The target was a PepSY domain-containing protein from Gammaproteobacteria.

Target sequence: MSTGDSSADVLARCGEPRSRDSLGYREVVGEWGKRYEVEVQEWVYGPWNGMLYFVRFEGNRLSAIQSRRGD

Starting nanobody, numbered sequentially along the chain: QVQLQESGGGLVQAGGSLRLSCAASGTLAGIFLIGWYRQAPGKERELVAGIFFTGSTLYADSVKGRFTISRDNAKNTVYLQMNSLKPEDTAVYYCAVIFPSRRNGRSATDYWGQGTQVTVSS

Folding the sequences together gives this model.
């Protein structure tokens, strides 16, 4: 998994997703053990060749890409 | 524009292994995914394994643990190592690359190889 990709980078490479969803918030631990919440978003691309692609961000940082059949 | 040339298919006994290769000509800058799809007679084409622009990989559940996708950037080539092959893996395997439209997330430009037959006998 490539770390450091931002939602801005994905937008520039892939264009506007067909949908964006907020999946709520996730607690993360930062400097000095301080806890924060970040928004988890999911961007959907496709369908391309019968597959939908779900790009997940925690804050503005890419955390996962998943796919499933959705044509 | 990109051209894809597959090789490595053939006939193999169940439990055996094959390695597919996909040589790409042209630039892969800007791709969303490059990988392997397969289609058996009477079935829909399915994604088997892919490498996303992030470098991460994806596998169909039916091949996890048995198939490994890899990429040699110097040779502009993608490989699919297929181990523990089953008769159910019999299909035409296609190398494909997807470029996003950059205008919207509903359309893309894709390029496909000609396909290579993999036949697994029991």
């Amino acid at each position: 998994m490539s770390t450091g990709d931002s939602s801005a980078d994905v937008l520039a490479r892939c264009g506007e997703p067909r949908s964006r969803d907020s999946l709520g918030y996730r607690e993360v631990v930062g400097e000095w053990g301080k806890r924060y919440e970040v928004e988890v978003q999911e961007w959907v691309y496709g369908p391309w060749n019968g597959m939908l692609y779900f790009v997940r961000f925690e804050g503005n940082r890419l955390s996962a890409i998943q796919s499933r059949r959705g044509d | 524009q990109v051209q894809l040339q597959e090789s490595g298919g053939g006939l193999v006994q169940a439990g055996g292994s094959l390695r597919l290769s996909c040589a790409a000509s042209g630039t892969l800058a800007g791709i969303f995914l490059i990988g392997w799809y397969r289609q058996a007679p009477g079935k829909e084409r399915e994604l088997v394994a892919g490498i996303f622009f992030t470098g991460s990989t994806l596998y169909a559940d039916s091949v996890k643990g048995r198939f490994t996708i890899s990429r040699d950037n110097a040779k502009n080539t993608v490989y699919l190592q297929m181990n523990s092959l089953k008769p159910e893996d019999t299909a035409v395997y296609y190398c494909a690359v997807i470029f996003p439209s950059r205008r919207n997330g509903r359309s893309a430009t894709d390029y496909w190889g000609q396909g290579t037959q993999v036949t697994v006998s029991s």

All structures and effects on binding described here were computed, not measured by experiment.

## Mutant 1: I98L and A108F

The I98L/A108F mutant was predicted to be a worse binder than the incumbent, here the starting design. Both CDR3 residues had rested against W48, in a target loop, and the mutant could not be placed reliably. Leucine branches differently from isoleucine and phenylalanine is much larger than alanine, so either could have spoiled the fit.

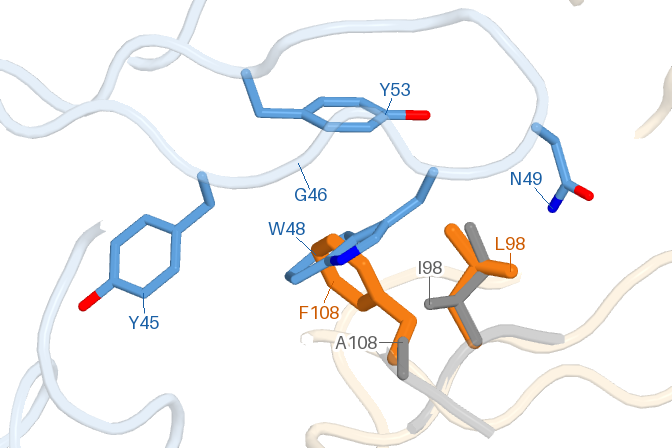
I98L and A108F overlaid on the earlier pose near target W48, N49 and Y53, with old side chains gray, new ones orange and target residues blue. Only one of the repeated predictions is pictured each time, with dashes for its possible hydrogen bonds; only those that persist from model to model count as bonds in the text.

## Mutant 2: F32Y and L33M

With F32Y and L33M, predicted association was strongly disfavored relative to the incumbent. In CDR1, F32 had sat against target C14, W48 and Y53, and L33 against Y53. No dependable pose emerged. A hydroxyl or a more flexible chain may have suited this hydrophobic patch poorly, but the two effects could not be separated.

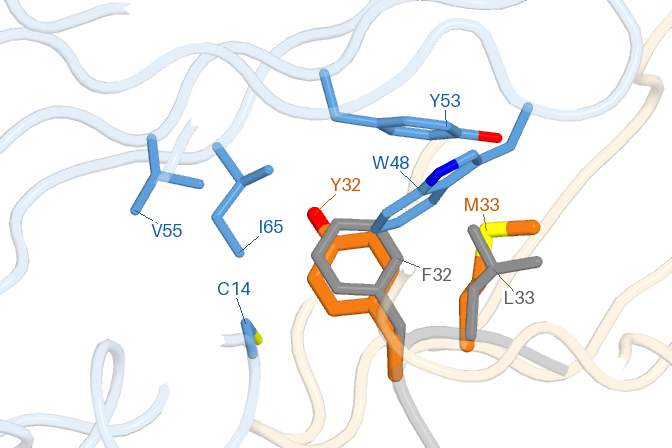
F32Y and L33M overlaid on the earlier pose near target C14, W48 and Y53.

## Mutant 3: I98R

I98R was tried alone, and modelled binding worsened. The isoleucine had lain against target W48, while the arginine mutant had no well-defined placement. Arginine can stack on tryptophan, but this spot apparently favored a compact hydrocarbon over a long, charged chain.

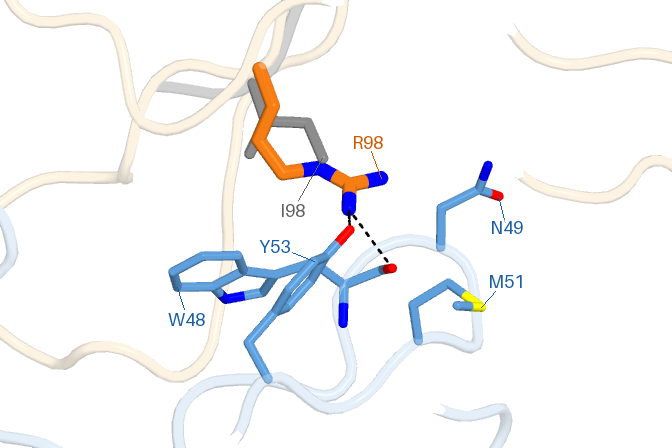
I98R with target W48, N49, M51 and Y53.

## Mutant 4: L58R and R106E

Predicted binding by the L58R/R106E mutant trailed far behind the incumbent's. L58 in CDR2 had only grazed target S67, and R106 in CDR3 had lain against target R18 despite their like charges. Glutamate could in principle have turned that repulsion into attraction, but the complex was too uncertain to show such a pairing or which mutation did the harm.

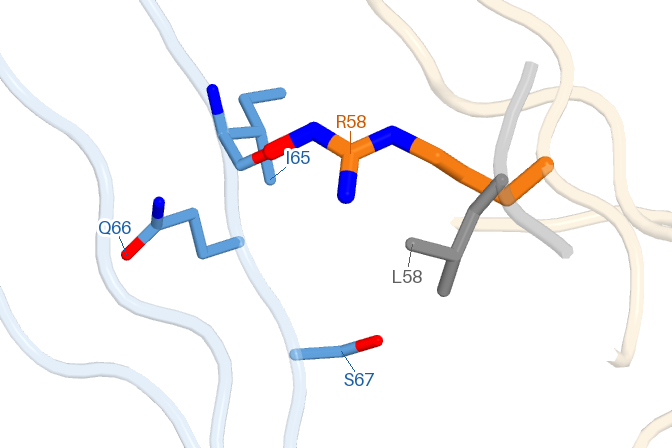
L58R beside target I65, Q66 and S67.

## Mutant 5: F32Y and F53L

For F32Y with F53L, the computed strength of binding shrank sharply. The binder's F53, in CDR2, had covered V10, R13 and C14 on the target's helix, and F32 had shared C14. The mutant gave no trustworthy pose. Leucine may have covered too little of the helix, though F32Y was again a suspect.

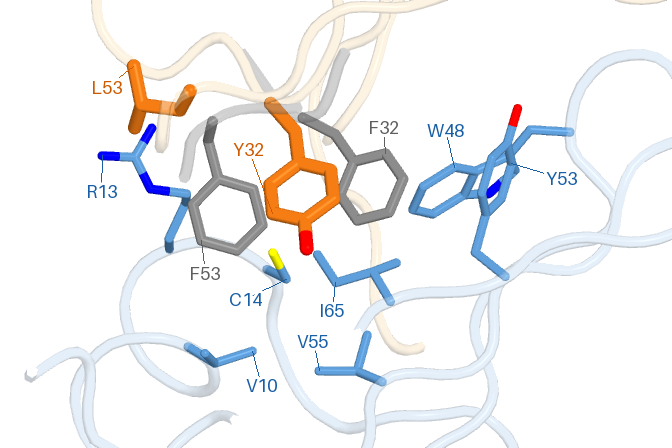
F32Y and F53L overlaid on the earlier pose near target V10, R13, C14, W48 and Y53.

## Mutant 6: P100F and G105I

For P100F with G105I, the prediction was a large loss of affinity. In CDR3, P100 had touched target C14, and G105 had made backbone-to-backbone hydrogen bonds with target E16 and G46. The new arrangement was unresolved. Proline restricts a backbone and glycine permits unusual turns, so replacing both may have reshaped the loop.

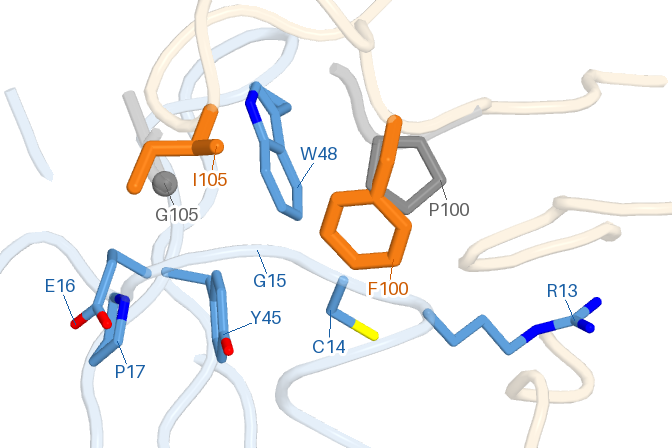
P100F and G105I with target C14, E16, Y45 and W48.

## Mutant 7: F32Y and G105P

The F32Y/G105P mutant was expected to be a far worse binder than the incumbent, and it could not be positioned with confidence. Proline lacks a backbone NH, which could have disrupted the bonding of G105 to target E16 and G46. F32Y had now featured in three large setbacks, but never alone.

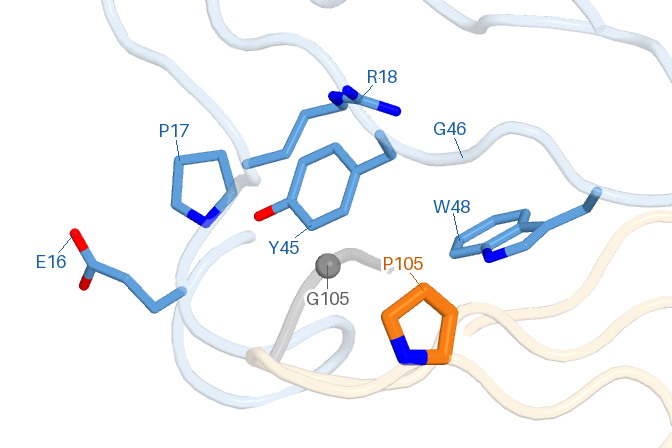
G105P overlaid on the earlier pose near target E16, Y45 and G46.

## Mutant 8: L33Y and L58W

For the binder carrying L33Y and L58W, modelled association was disfavored relative to the incumbent. L33 had leaned on target Y53, and L58 had just reached S67. Either larger ring might have crowded the target's strands, although no reliable pose was available to check this.

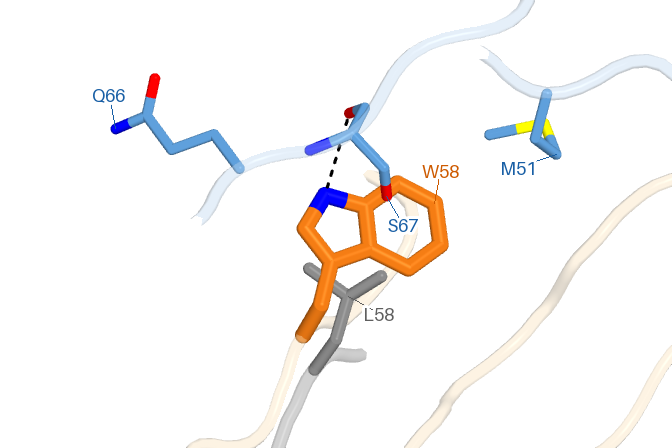
L58W with target M51, Q66 and S67.

## Mutant 9: P100I and G105Q

P100I and G105Q came next, and predicted binding worsened. The earlier contacts with target C14, E16 and G46 could not be followed into the poorly defined complex. A second set of replacements doing badly suggested that CDR3 depended on the proline, the glycine or both.

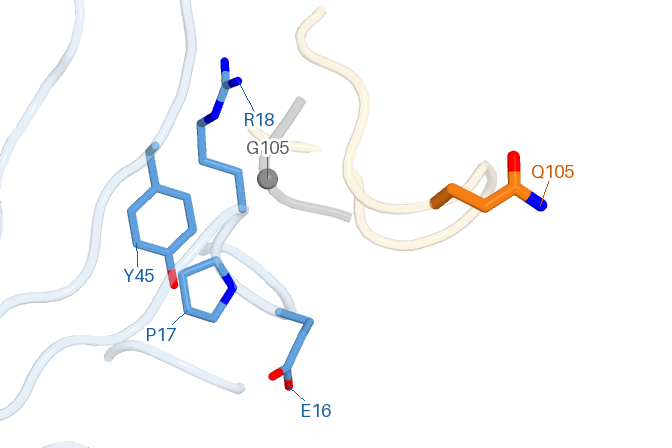
G105Q overlaid on the earlier pose near target E16, P17, R18 and Y45.

## Mutant 10: R103L and R106Y

Predicted binding by the R103L/R106Y mutant surpassed that of the incumbent, which it replaced. In CDR3, R103 had had no stable contact, and L103 only brushed target G15 and E16. Y106 kept the packing against target R18 without the like charge, and the binder's F32 gained contact with target Y45. Relief of repulsion was a plausible explanation, since tyrosine offers arginine an uncharged aromatic face, but neither mutation was isolated.

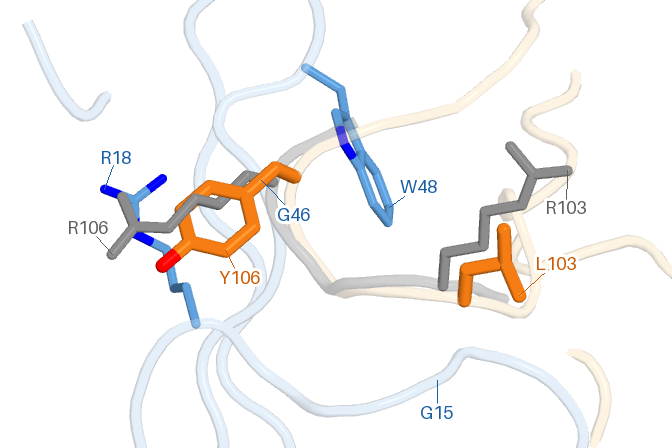
R103L and R106Y with target G15, R18, G46 and W48.

## Mutant 11: G105N and Y106I

With G105N and Y106I, the expected strength of binding fell steeply. The mutations altered both the residue bonded to target E16 and G46 and the ring against R18, and no convincing pose remained. Every replacement of G105 had fared badly, consistent with a need for glycine, though each came with a second mutation.

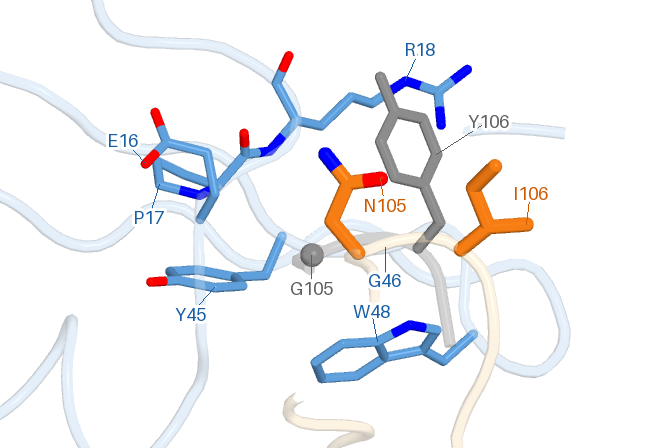
G105N and Y106I with target E16, R18, G46 and W48.

## Mutant 12: L58P

For L58P, the predicted outcome was a loss of affinity. In the incumbent, L58 lay against target I65 and Q66, whereas proline scarcely reached I65. The binder's F32 also lost target Y45, and L33 lost target Y53. Proline's rigid backbone may have disturbed the end of CDR2 and shifted the wider interface.

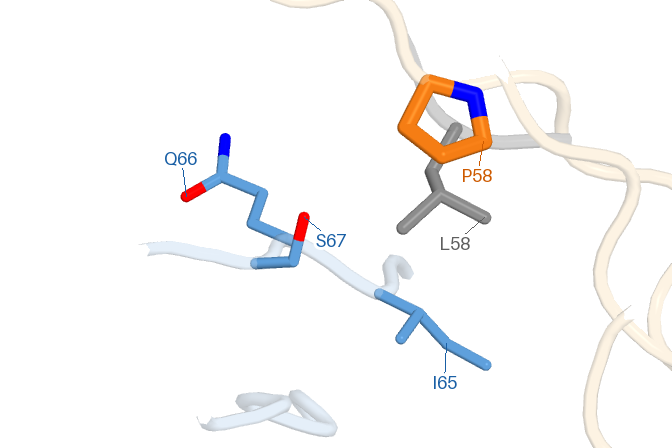
L58P beside target I65, Q66 and S67.

## Mutant 13: G30N and T54F

The G30N/T54F mutant was modelled as a worse binder than the incumbent. CDR1 position 30 only skimmed target R13 before and after. In CDR2, T54 had touched target L62, and F54 additionally reached G4, V10 and I65. However, the binder's I31 lost its backbone hydrogen bond to R13, and F32 lost target Y45. The larger ring or the loss of glycine may have displaced CDR1, outweighing the added packing.

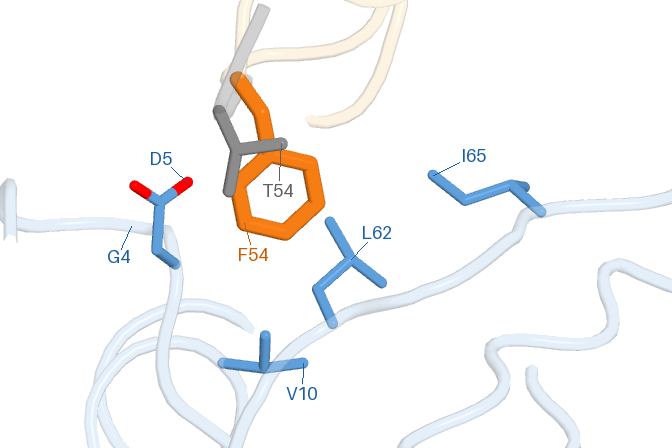
T54F with target G4, V10, L62 and I65.

## Mutant 14: D110T

With D110T, predicted association was favored over the incumbent, and the mutation was carried forward. D110 in CDR3 had hydrogen-bonded to target N49. Threonine kept a hydrogen bond and also packed against N49, probably helped by its methyl group and lack of charge.

Elsewhere, the binder's Y37, L47 and F53 picked up contacts with target N49, M51 and I65, respectively. Its F32, E44 and L58 lost packing against target Y45, R69 and I65, so the gain may partly have reflected a broader resettling.

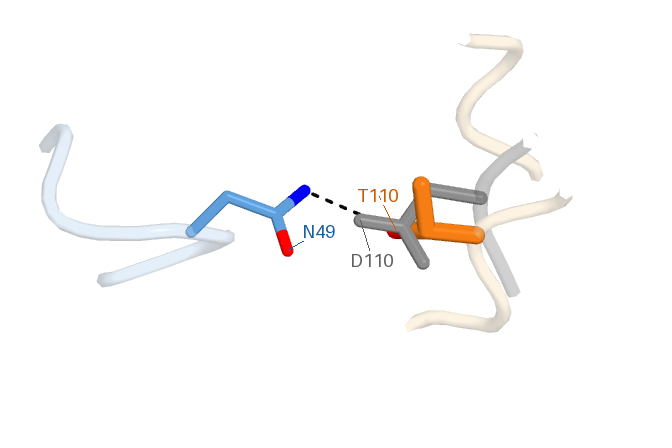
D110T beside target N49.

## Mutant 15: T54D and L58D

T54D and L58D were introduced together, and computed binding improved, making this the new incumbent. D54 touched target L62 as threonine had. L58 had by then only grazed target S67, but D58 hydrogen-bonded to both its backbone and its side chain. The binder's F32 also gained target V55. A short hydrogen-bond acceptor seemed well suited to this part of the strand, although D54 could have contributed too.

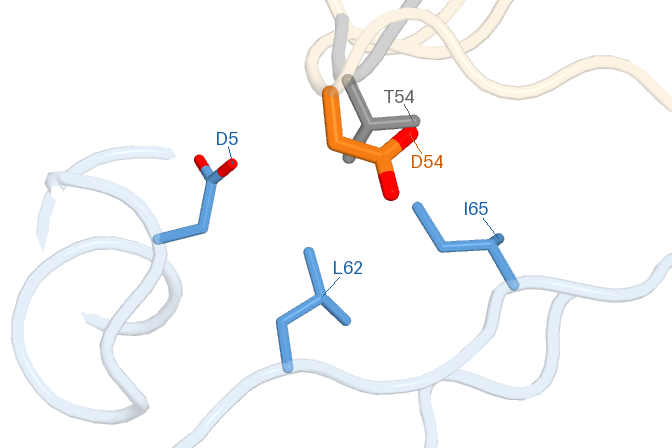
T54D with target D5, L62 and I65.

## Mutant 16: D58N and A108K

Modelled binding by the D58N/A108K mutant fell far short of the incumbent's, and its placement was uncertain. Asparagine exchanged one carboxylate oxygen for an amide NH2, which might have weakened the bonds to target S67. Lysine put length and charge where alanine had fitted against target W48. Either could have explained the result.

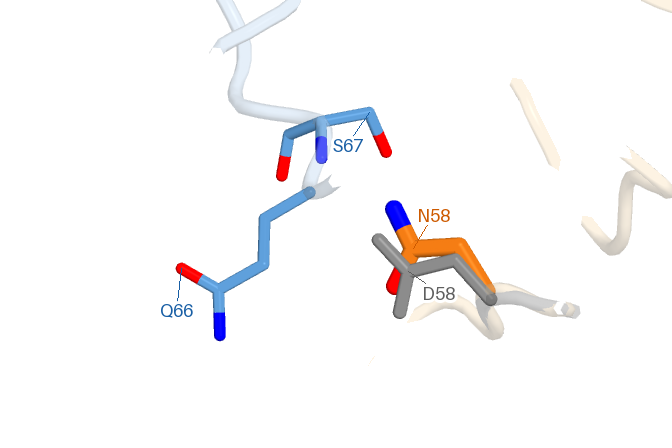
D58N overlaid on the earlier pose near target Q66 and S67.

## Mutant 17: I31N and R102F

For I31N with R102F, the predicted strength of binding dropped greatly. I31 had made a backbone hydrogen bond to target R13, while N31 had no persistent contact. In CDR3, R102 had lightly touched target A12 through G15, and F102 brushed only A12 and G15. Isoleucine may have helped position the CDR1 backbone, but these modest contact changes did not fully explain so large a loss.

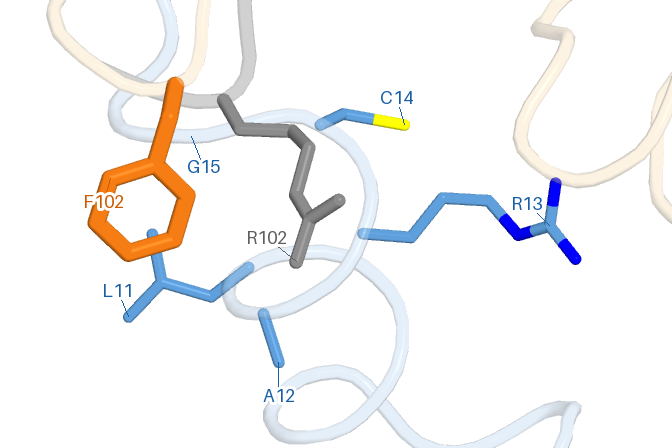
R102F with target A12, R13, C14 and G15.

## Mutant 18: F52L and L103R

For F52L with L103R, the prediction was essentially unchanged affinity, and the incumbent stayed. L52 in CDR2 kept phenylalanine's contacts with target Y53 and I65, and position 103 remained peripheral, near target G15 and E16. The binder's D54 gained target I65, while F32 lost V55 and D58 lost its bond to the S67 backbone. Unless the mutations offset each other, position 52 did not need a ring, and the earlier gain from R103L/R106Y probably owed more to the tyrosine.

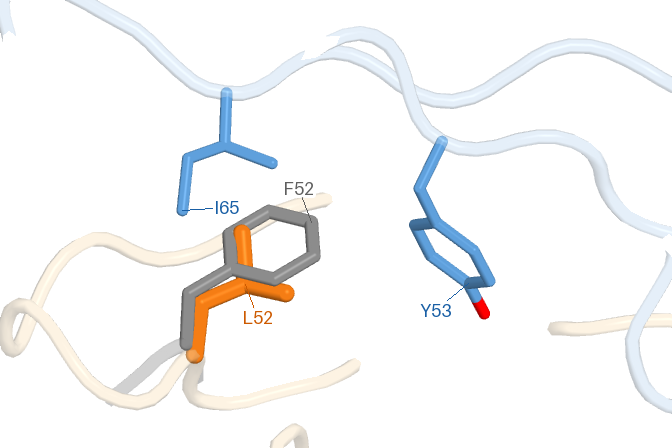
F52L beside target Y53 and I65.

## Mutant 19: P100R

The P100R mutant was predicted to be a far worse binder than the incumbent. P100 had nestled among target R13, C14 and W48, and with arginine no credible pose was found. This single mutation showed that the position mattered in its own right. Like phenylalanine and isoleucine before it, arginine probably lacked proline's compact fit and backbone restraint, and it may also have repelled R13.

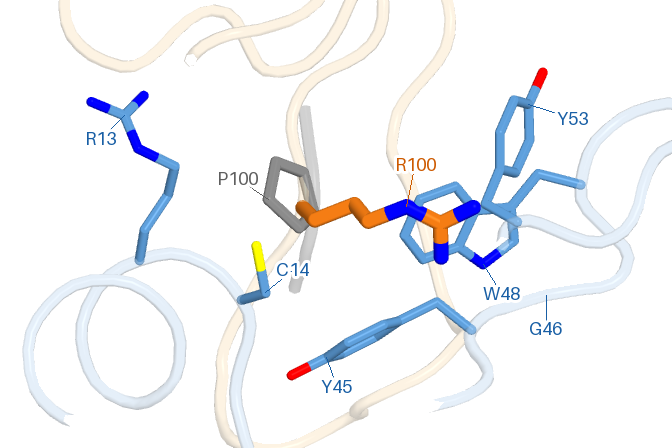
P100R overlaid on the earlier pose near target R13, C14 and W48.

## What the predictions favored

The best design was mutant 15, carrying T54D, L58D, R103L, R106Y and D110T. It was predicted to bind far better than the starting nanobody, with moderate confidence in the modelled interface.

Final sequence: QVQLQESGGGLVQAGGSLRLSCAASGTLAGIFLIGWYRQAPGKERELVAGIFFDGSTDYADSVKGRFTISRDNAKNTVYLQMNSLKPEDTAVYYCAVIFPSRLNGYSATTYWGQGTQVTVSS

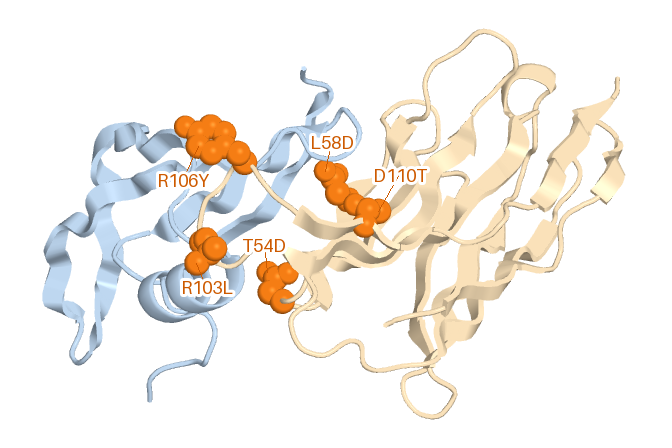
The final complex, with the target pale blue, the binder pale orange and side chains that differ from the start as orange spheres.

The predictions favored preserving a hydrophobic center. The binder's F32 lay against target C14, W48, Y53 and V55, while compact I98, P100 and A108 surrounded W48. L33 and F52 covered target Y53, with leucine apparently tolerated at 52, and F53 spanned target V10, R13, L62 and I65. Backbone hydrogen bonds ran from binder I31 to target R13 and from G105 to target E16 and G46, arguing for keeping both residues.

Around that center, the models preferred an uncharged aromatic at 106, where tyrosine met target R18 and made a backbone hydrogen bond with W48. They also favored threonine at 110, joining framework Y37 and W112 around target N49, and aspartate at 58 facing target S67. Position 54 did well with a short side chain beside target L62, and 103 seemed permissive.

The clearest things to avoid were arginine at 98 or 100 and proline at 58, each unfavorable alone. Tyrosine at 32, any replacement of G105 and larger residues at 108 also looked unfavorable, although that evidence came only from paired mutations.